Q: A lone phenylalanine stands out among the leucines, tyrosines and charged side chains of this helical site. The target is an autophagy-related protein 16 domain-containing protein from Phytophthora, and the binder is a 90-residue minibinder.

Target: MKNIDALEEEVARLDVQHEEDVAKCNQLEVDIKQQEEQYSLTILKLKESYEVEIGKLQNELNEVKAKNSTLKEVVMGRGKSAELGGEVNEVKDKVAELEQKLEAETTREAELVAFGNRLDEMEQRLVAETKDLKAGRERINGEWVDLYNEKSRHVFHVRAADAKG

Starting binder: SPAPLDESLEEIADEMEEAIRAAQRRYDLDEDEIKLLIRILILAVLGYLATGNEEFRELWEQVMADAYSDRFDLERHARELQRIQRRSRR

Predicted structure:
């Protein structure tokens, strides 16, 4: 009698815990879905930002290179070039600066792609490991409940035998 | 243009993996909790890069620190991320 009451109390506690776990799972699913949508949008926006900056630098670099070609023609056509030599050096410095910036932005875009790939692989591994741990715990818990239920039936059979005897 | 970072994205990914494993061990996180934690950390980094809004970087740092402490609260971090995202949209 007391063993049956104890089991009924445990079932009630497990039912309450189950309802709480279901509510938590539902909220987590909502949160995850919302963030998955934001992830895709943010990645796209960031890639577009890098590509816009790269395009701006490419255009600026092309304009400066065209100016350099024009300046080289002027220097070749004139005998005195002290003032033009300074301007040519400034243009060369600007080209080097723009090439460095372009390389840096291109490298950062490649790093973003690698970051995304790295995180996808990390997620797959961590989720799989967590799933395996949860499945193992549930199997152990189920075996424990089965053992407990078998023990309770055994006690009931012993009580019945004692009453006859 | 993307906001500047003090560390490479590879270093940031390494740090995130360590923190996620720490939180998994400490709080016995399940599959969905791990997915949400990963999403929060990723979106904080990417949100900072995309907008320059320091609240994203501050959130990332708070979640990373909490992963090693008694103060970890996944639902609170998710709500804070959503709040920052809404403010950053205008």
């Amino acid at each position: 009698m007391k063993n049956i009451d104890a089991l009924e109390e445990e079932v009630a506690r497990l039912d309450v815990q189950h309802e709480e776990d279901v509510a938590k799972c539902n909220q987590l699913e909502v949160d995850i879905k919302q963030q998955e949508e934001q992830y895709s949008l943010t990645i796209l926006k960031l890639k577009e930002s890098y590509e816009v900056e790269i395009g701006k630098l490419q255009n600026e670099l092309n304009e400066v290179k065209a100016k350099n070609s024009t300046l080289k023609e002027v220097v070749m056509g004139r005998g005195k070039s002290a003032e033009l030599g300074g301007e040519v050096n400034e243009v060369k410095d600007k080209v080097a600066e723009l090439e460095q910036k372009l390389e840096a932005e291109t490298t950062r875009e490649a790093e973003l792609v690698a970051f995304g790939n790295r995180l996808d692989e990390m997620e797959q591994r961590l989720v799989a490991e967590t799933k395996d741990l949860k499945a193992g715990r549930e199997r152990i818990n189920g075996e424990w409940v089965d053992l407990y239920n078998e023990k309770s039936r055994h006690v009931f059979h012993v009580r019945a035998a004692d009453a006859k005897g | 243009s993307p906001a500047p970072l003090d560390e490479s994205l590879e270093e940031i990914a390494d740090e995130m993996e360590e923190a996620i494993r720490a939180a998994q061990r400490r709080y016995d996180l399940d599959e969905d909790e791990i997915k949400l934690l990963i999403r929060i950390l990723i979106l904080a980094v990417l949100g900072y890069l995309a907008t320059g809004n320091e609240e994203f970087r501050e959130l990332w740092e708070q979640v990373m620190a909490d992963a090693y402490s008694d103060r970890f609260d996944l639902e609170r971090h998710a709500r804070e991320l959503q709040r920052i995202q809404r403010r950053s949209r205008r």

How do the two meet?

A: Binder helix 1 lies along the target from that phenylalanine, Phe115, to Glu129. Helix 2 spans this stretch and a second one, from target Leu28 to Leu46, while helix 4 reaches the glutamines around target Gln35. All structures here are predictions, and the binding outcomes are computed from their interfaces, not measured. Each round makes a swap in the working design, the best so far.

Q: What does Glu31Asp do in binder helix 2?

A: It is predicted to be tolerated, leaving the working design as it is. Both acids touch target Thr130 and Lys131. The shorter aspartate gives up target Val127 and forms a salt bridge with Lys134, apparently an even trade.

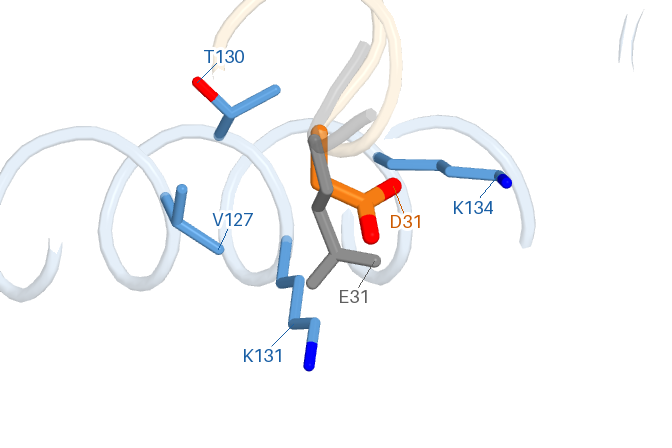
Glu31Asp, with the old side chain gray, the new one orange, and target Val127, Thr130, Lys131 and Lys134 blue. Throughout, dashed lines are the polar contacts of just the one model drawn; the description keeps to bonds found in a majority of the models.

Q: And Ile12Phe, in helix 1?

A: The prediction stays about level, so isoleucine remains. Either side chain rests against target Phe115, and binder Met16 picks up target Leu119 in the variant. An aromatic ring seems to offer little that the aliphatic contact does not already supply.

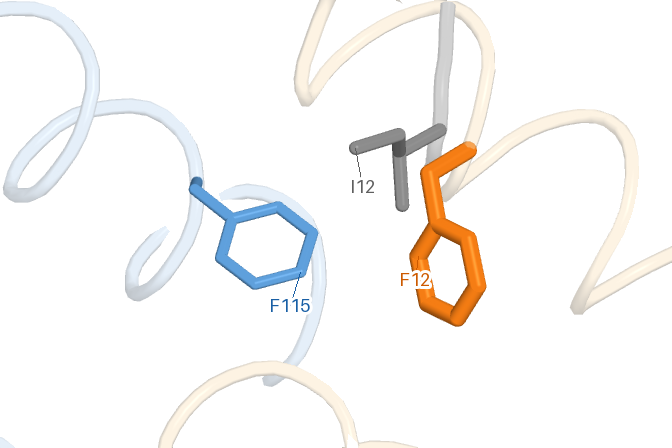
Ile12Phe beside target Phe115.

Q: How does Pro2Arg fare in the binder's N-terminal loop?

A: It brings neither a predicted gain nor a loss, and is set aside. Proline lies against target Leu46 and Tyr50. Arginine keeps the tyrosine, hydrogen-bonds to target Ser49 and pairs with Glu105, which may just compensate for leaving the leucine.

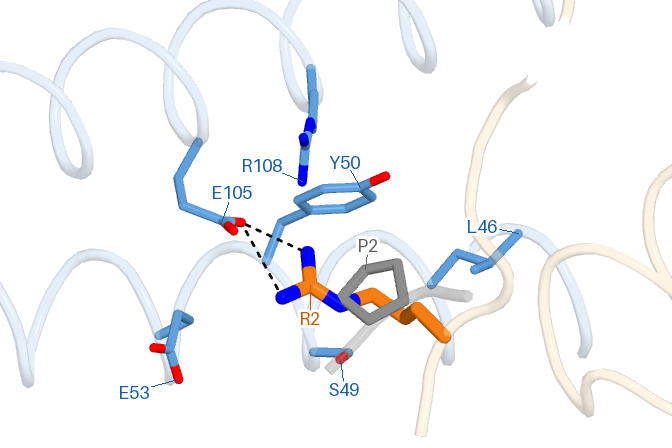
Pro2Arg with target Leu46, Ser49, Tyr50 and Glu105.

Q: What about Ile34Gln, in helix 2?

A: The two designs are comparable predicted binders, and isoleucine stays. It only grazes target Leu126 and Thr130, whereas glutamine meets the leucine and hydrogen-bonds to the threonine. Binder Glu31 loses that same threonine, perhaps cancelling the benefit.

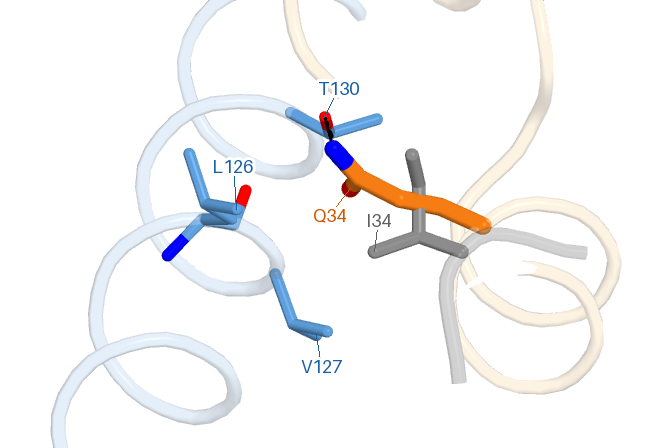
Ile34Gln near target Leu126, Val127 and Thr130.

Q: Does Asp32Glu, on the same helix, change anything?

A: Very little in the prediction, so it is not kept. Both acids contact target Ile32. The longer glutamate also reaches target Glu29, where repulsion between like charges could offset the added contact.

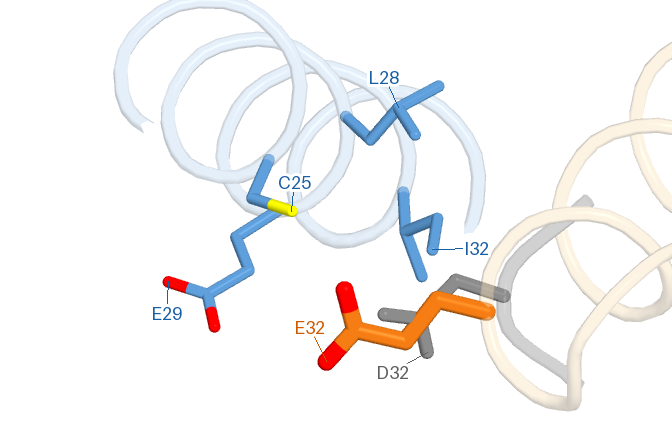
Asp32Glu with target Leu28, Glu29 and Ile32.

Q: Back in the loop, what comes of Pro2Ile?

A: It is predicted to be tolerated, with no advantage over proline, which stays. Isoleucine covers the same target pair, Leu46 and Tyr50. With three quite different residues performing alike, this position looks permissive.

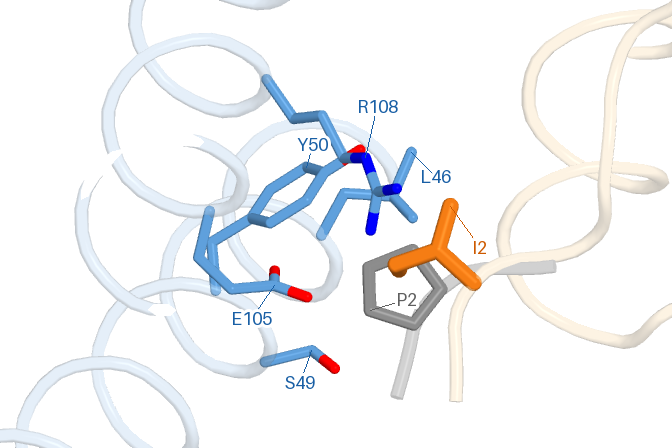
Pro2Ile beside target Leu46, Ser49 and Tyr50.

Q: What happens with Ala78Arg, in helix 4?

A: It comes out ahead in the prediction and joins the working design. Alanine scarcely reaches target Asp31, but arginine lies against it and forms a salt bridge. Binder Arg39 also gains a bridge to target Glu36. A long, positive side chain plausibly suits this acidic spot, even though binder Glu75 now sits near the same aspartate.

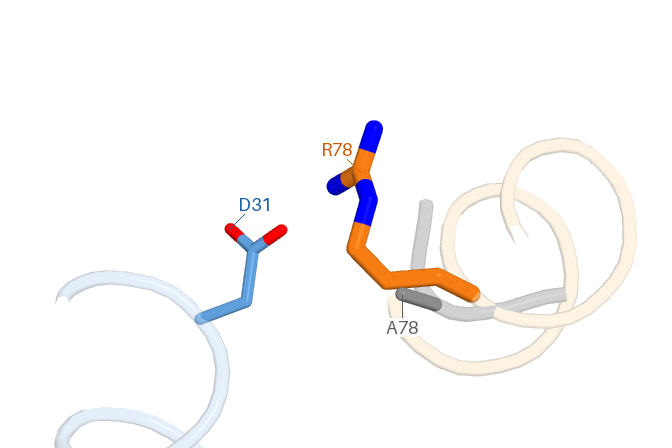
Ala78Arg opposite target Asp31.

Q: And Leu43Arg, in helix 2?

A: This swap is predicted to destabilize the complex, so it is dropped. Leucine fits against target Gln35, Gln38 and Tyr39. Arginine retains the glutamines and hydrogen-bonds to the backbone of target Gln35, but loses the tyrosine. The new bond probably cannot repay the lost nonpolar contact and the cost of bringing a charge into the interface.

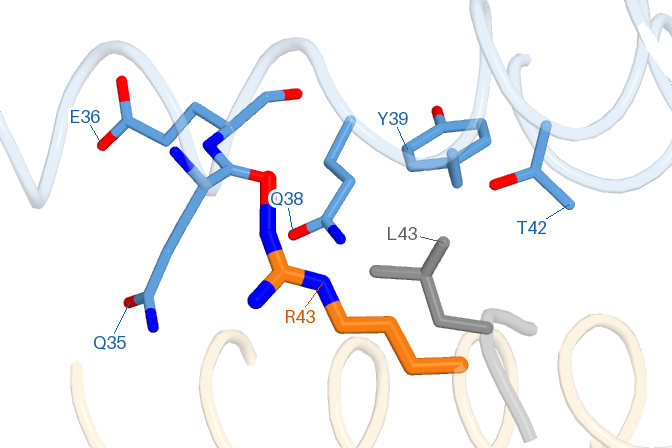
Leu43Arg among target Gln35, Gln38 and Tyr39.

Q: Where does Ile38His, also in helix 2, land?

A: About even with the working design in the prediction, and it is not adopted. Isoleucine contacts target Glu123; histidine adds Met122 and Leu119, with a hydrogen bond to the latter's backbone. Meanwhile binder Asp28 loses its links to target Lys134, so the local additions may be balanced elsewhere.

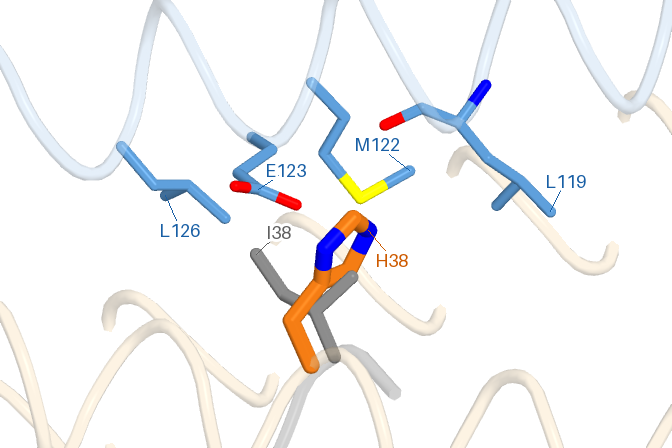
Ile38His with target Leu119, Met122 and Glu123.

Q: What follows from Leu46Lys, further along that helix?

A: A predicted loss, and the binder keeps its leucine. That side chain nestles among target Tyr39, Thr42, Ile43, Leu46 and Phe115, linking both stretches of the site. Of these, lysine holds only Ile43. Its charged tip is likely a poor match for such a hydrophobic patch.

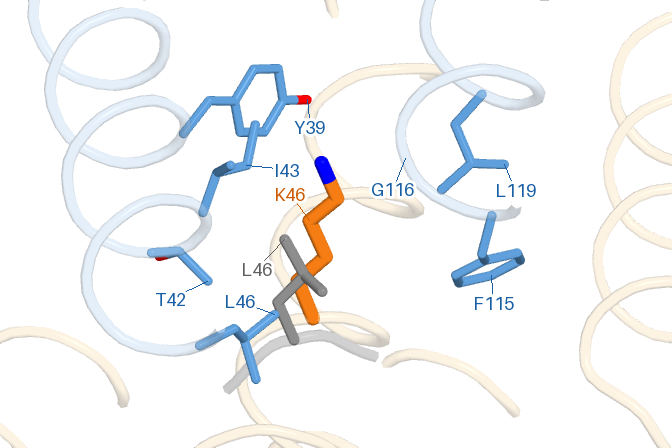
Leu46Lys amid target Tyr39, Thr42, Ile43, Leu46 and Phe115.

Q: How does Asp32Ile compare?

A: It makes a poorer predicted binder, so aspartate stays. Isoleucine preserves the contacts with target Leu28 and Ile32 and removes a like charge near Glu29, so the local picture does not explain the result. Elsewhere, binder Glu33 loses its salt bridge to target Lys24. Since glutamate is tolerated here, the position may prefer an acidic or polar residue.

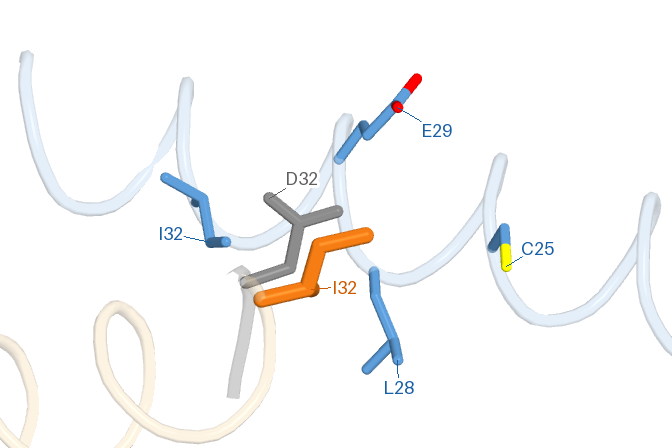
Asp32Ile near target Leu28, Glu29 and Ile32.

Q: What of Lys35Met, in helix 2?

A: It comes out behind in the prediction and is discarded. Methionine touches target Ile32 and Val127 just as lysine does, but binder Asp28 lets go of target Lys134, and binder Glu31 of target Val127. The lysine's charge may be useful near target Glu123, though that is only an inference.

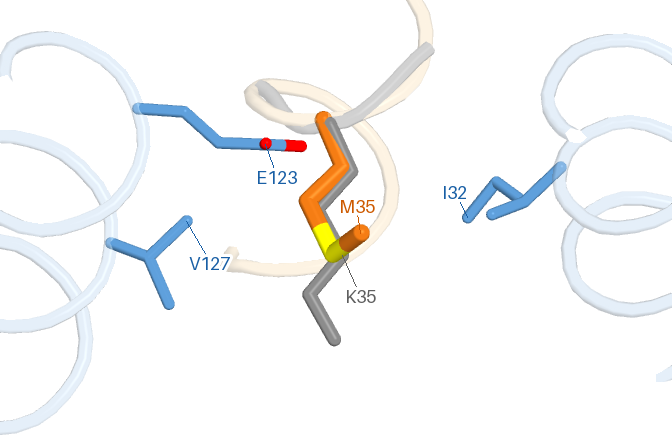
Lys35Met with target Ile32, Glu123 and Val127.

Q: What does the round with Ile34Tyr show?

A: The swap is predicted to be damaging and is left out. In the working design, isoleucine contacts target Leu126; tyrosine extends to Val127 and Thr130 as well. However, binder Glu31 loses those two residues, and binder Gln24 loses its hydrogen bond to the threonine. The bulky ring may displace its neighbours more than the tolerated glutamine does.

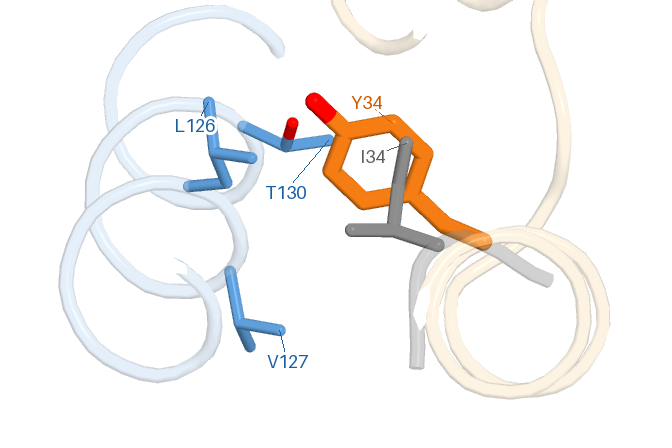
Ile34Tyr beside target Leu126, Val127 and Thr130.

Q: And Arg39Ser, in the middle of helix 2?

A: Predicted binding hardly moves, and arginine is retained. Serine keeps the contact with target Gln35 while giving up Ile32 and the salt bridges to Glu36 and Glu123. Those bridges may be worth less than they appear, since charged groups must shed some water to pair.

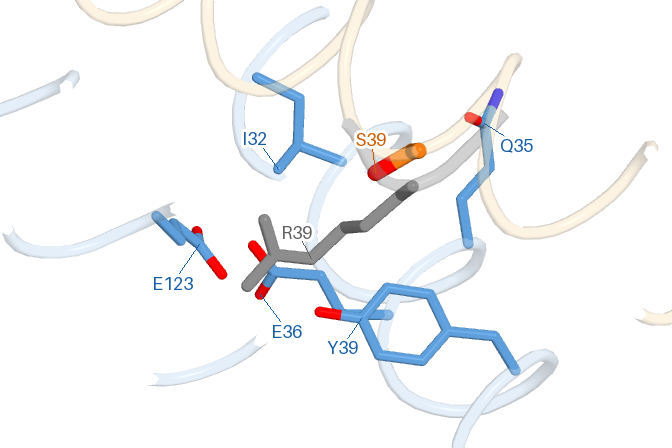
Arg39Ser with target Ile32, Gln35, Glu36 and Glu123.

Q: How about Arg89Pro, in helix 4?

A: It is neutral in the prediction, and the working design stands. Arginine merely brushes target Gln38, and proline is just as marginal against target Lys45. Proline often disrupts helices, but so near the chain's end there is presumably little to disturb.

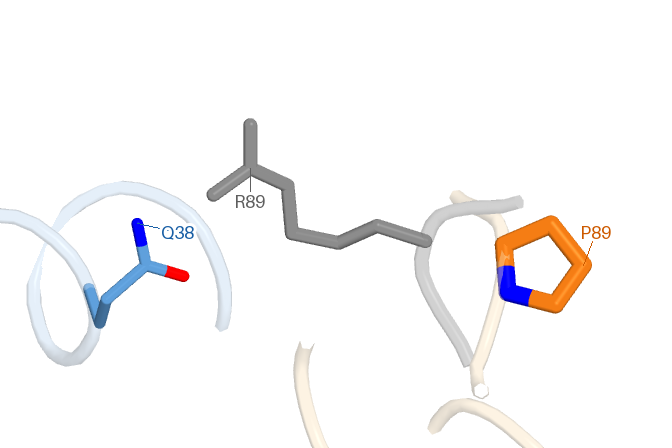
Arg89Pro and target Gln38.

Q: What is the effect of Ile20Tyr, in helix 1?

A: The result is a poorer predicted binder, so isoleucine remains. Both residues meet target Leu126. With tyrosine, binder Met16 takes over from Ile12 against target Phe115, and binder Asp28 separates from target Lys134. The larger ring may shift how the binder sits, although no single contact accounts for the loss.

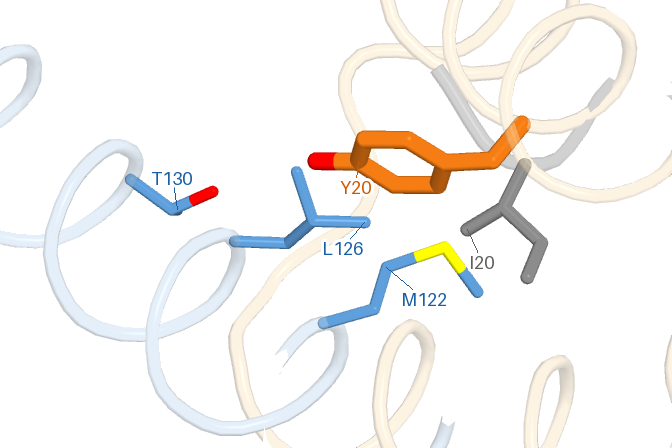
Ile20Tyr near target Met122, Leu126 and Thr130.

Q: And Ile42Ala, in helix 2?

A: It is predicted to stabilize the complex and is carried forward. Isoleucine touches target Tyr39 and Leu119, while alanine keeps only the leucine. Binder Met16 gains target Phe115 as binder Ile12 and Val45 lose it, and binder Leu81 meets target Gln35. A smaller residue might let the helices settle together more comfortably, but the contacts alone do not establish why.

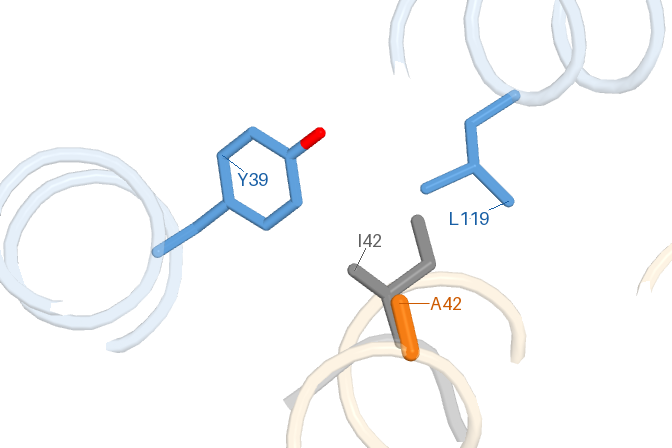
Ile42Ala with target Tyr39 and Leu119.

Q: Which design ranks highest overall?

A: The one carrying Ile42Ala+Ala78Arg, a far better predicted binder than the start, with a confidently modelled interface.

Its sequence: SPAPLDESLEEIADEMEEAIRAAQRRYDLDEDEIKLLIRILALAVLGYLATGNEEFRELWEQVMADAYSDRFDLERHRRELQRIQRRSRR

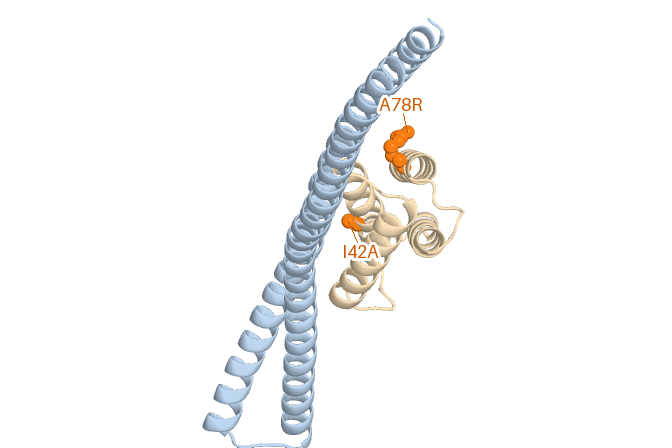
The whole final complex, with the target pale blue, the binder pale orange, and binder Ala42 and Arg78 as orange spheres.

Q: So what does this target want from a binder?

A: The predictions favor a nonpolar centre on helix 2: binder Leu43 against target Tyr39, and binder Leu46 in the patch formed by target Tyr39, Ile43, Leu46 and Phe115. Beside them, they prefer a small alanine to isoleucine at binder position 42. On helix 4, they favor a long, positive side chain at position 78, facing target Asp31.

Around that centre, the predictions support keeping lysine at binder position 35, an acid at 32, and moderately sized residues at 20 and 34, near target Leu126. Binder positions 2, 12, 31, 38, 39 and 89 accept the alternatives tried. The swaps to avoid are those putting positive charge at binder positions 43 or 46, tyrosine at 20 or 34, isoleucine at 32, or methionine at 35.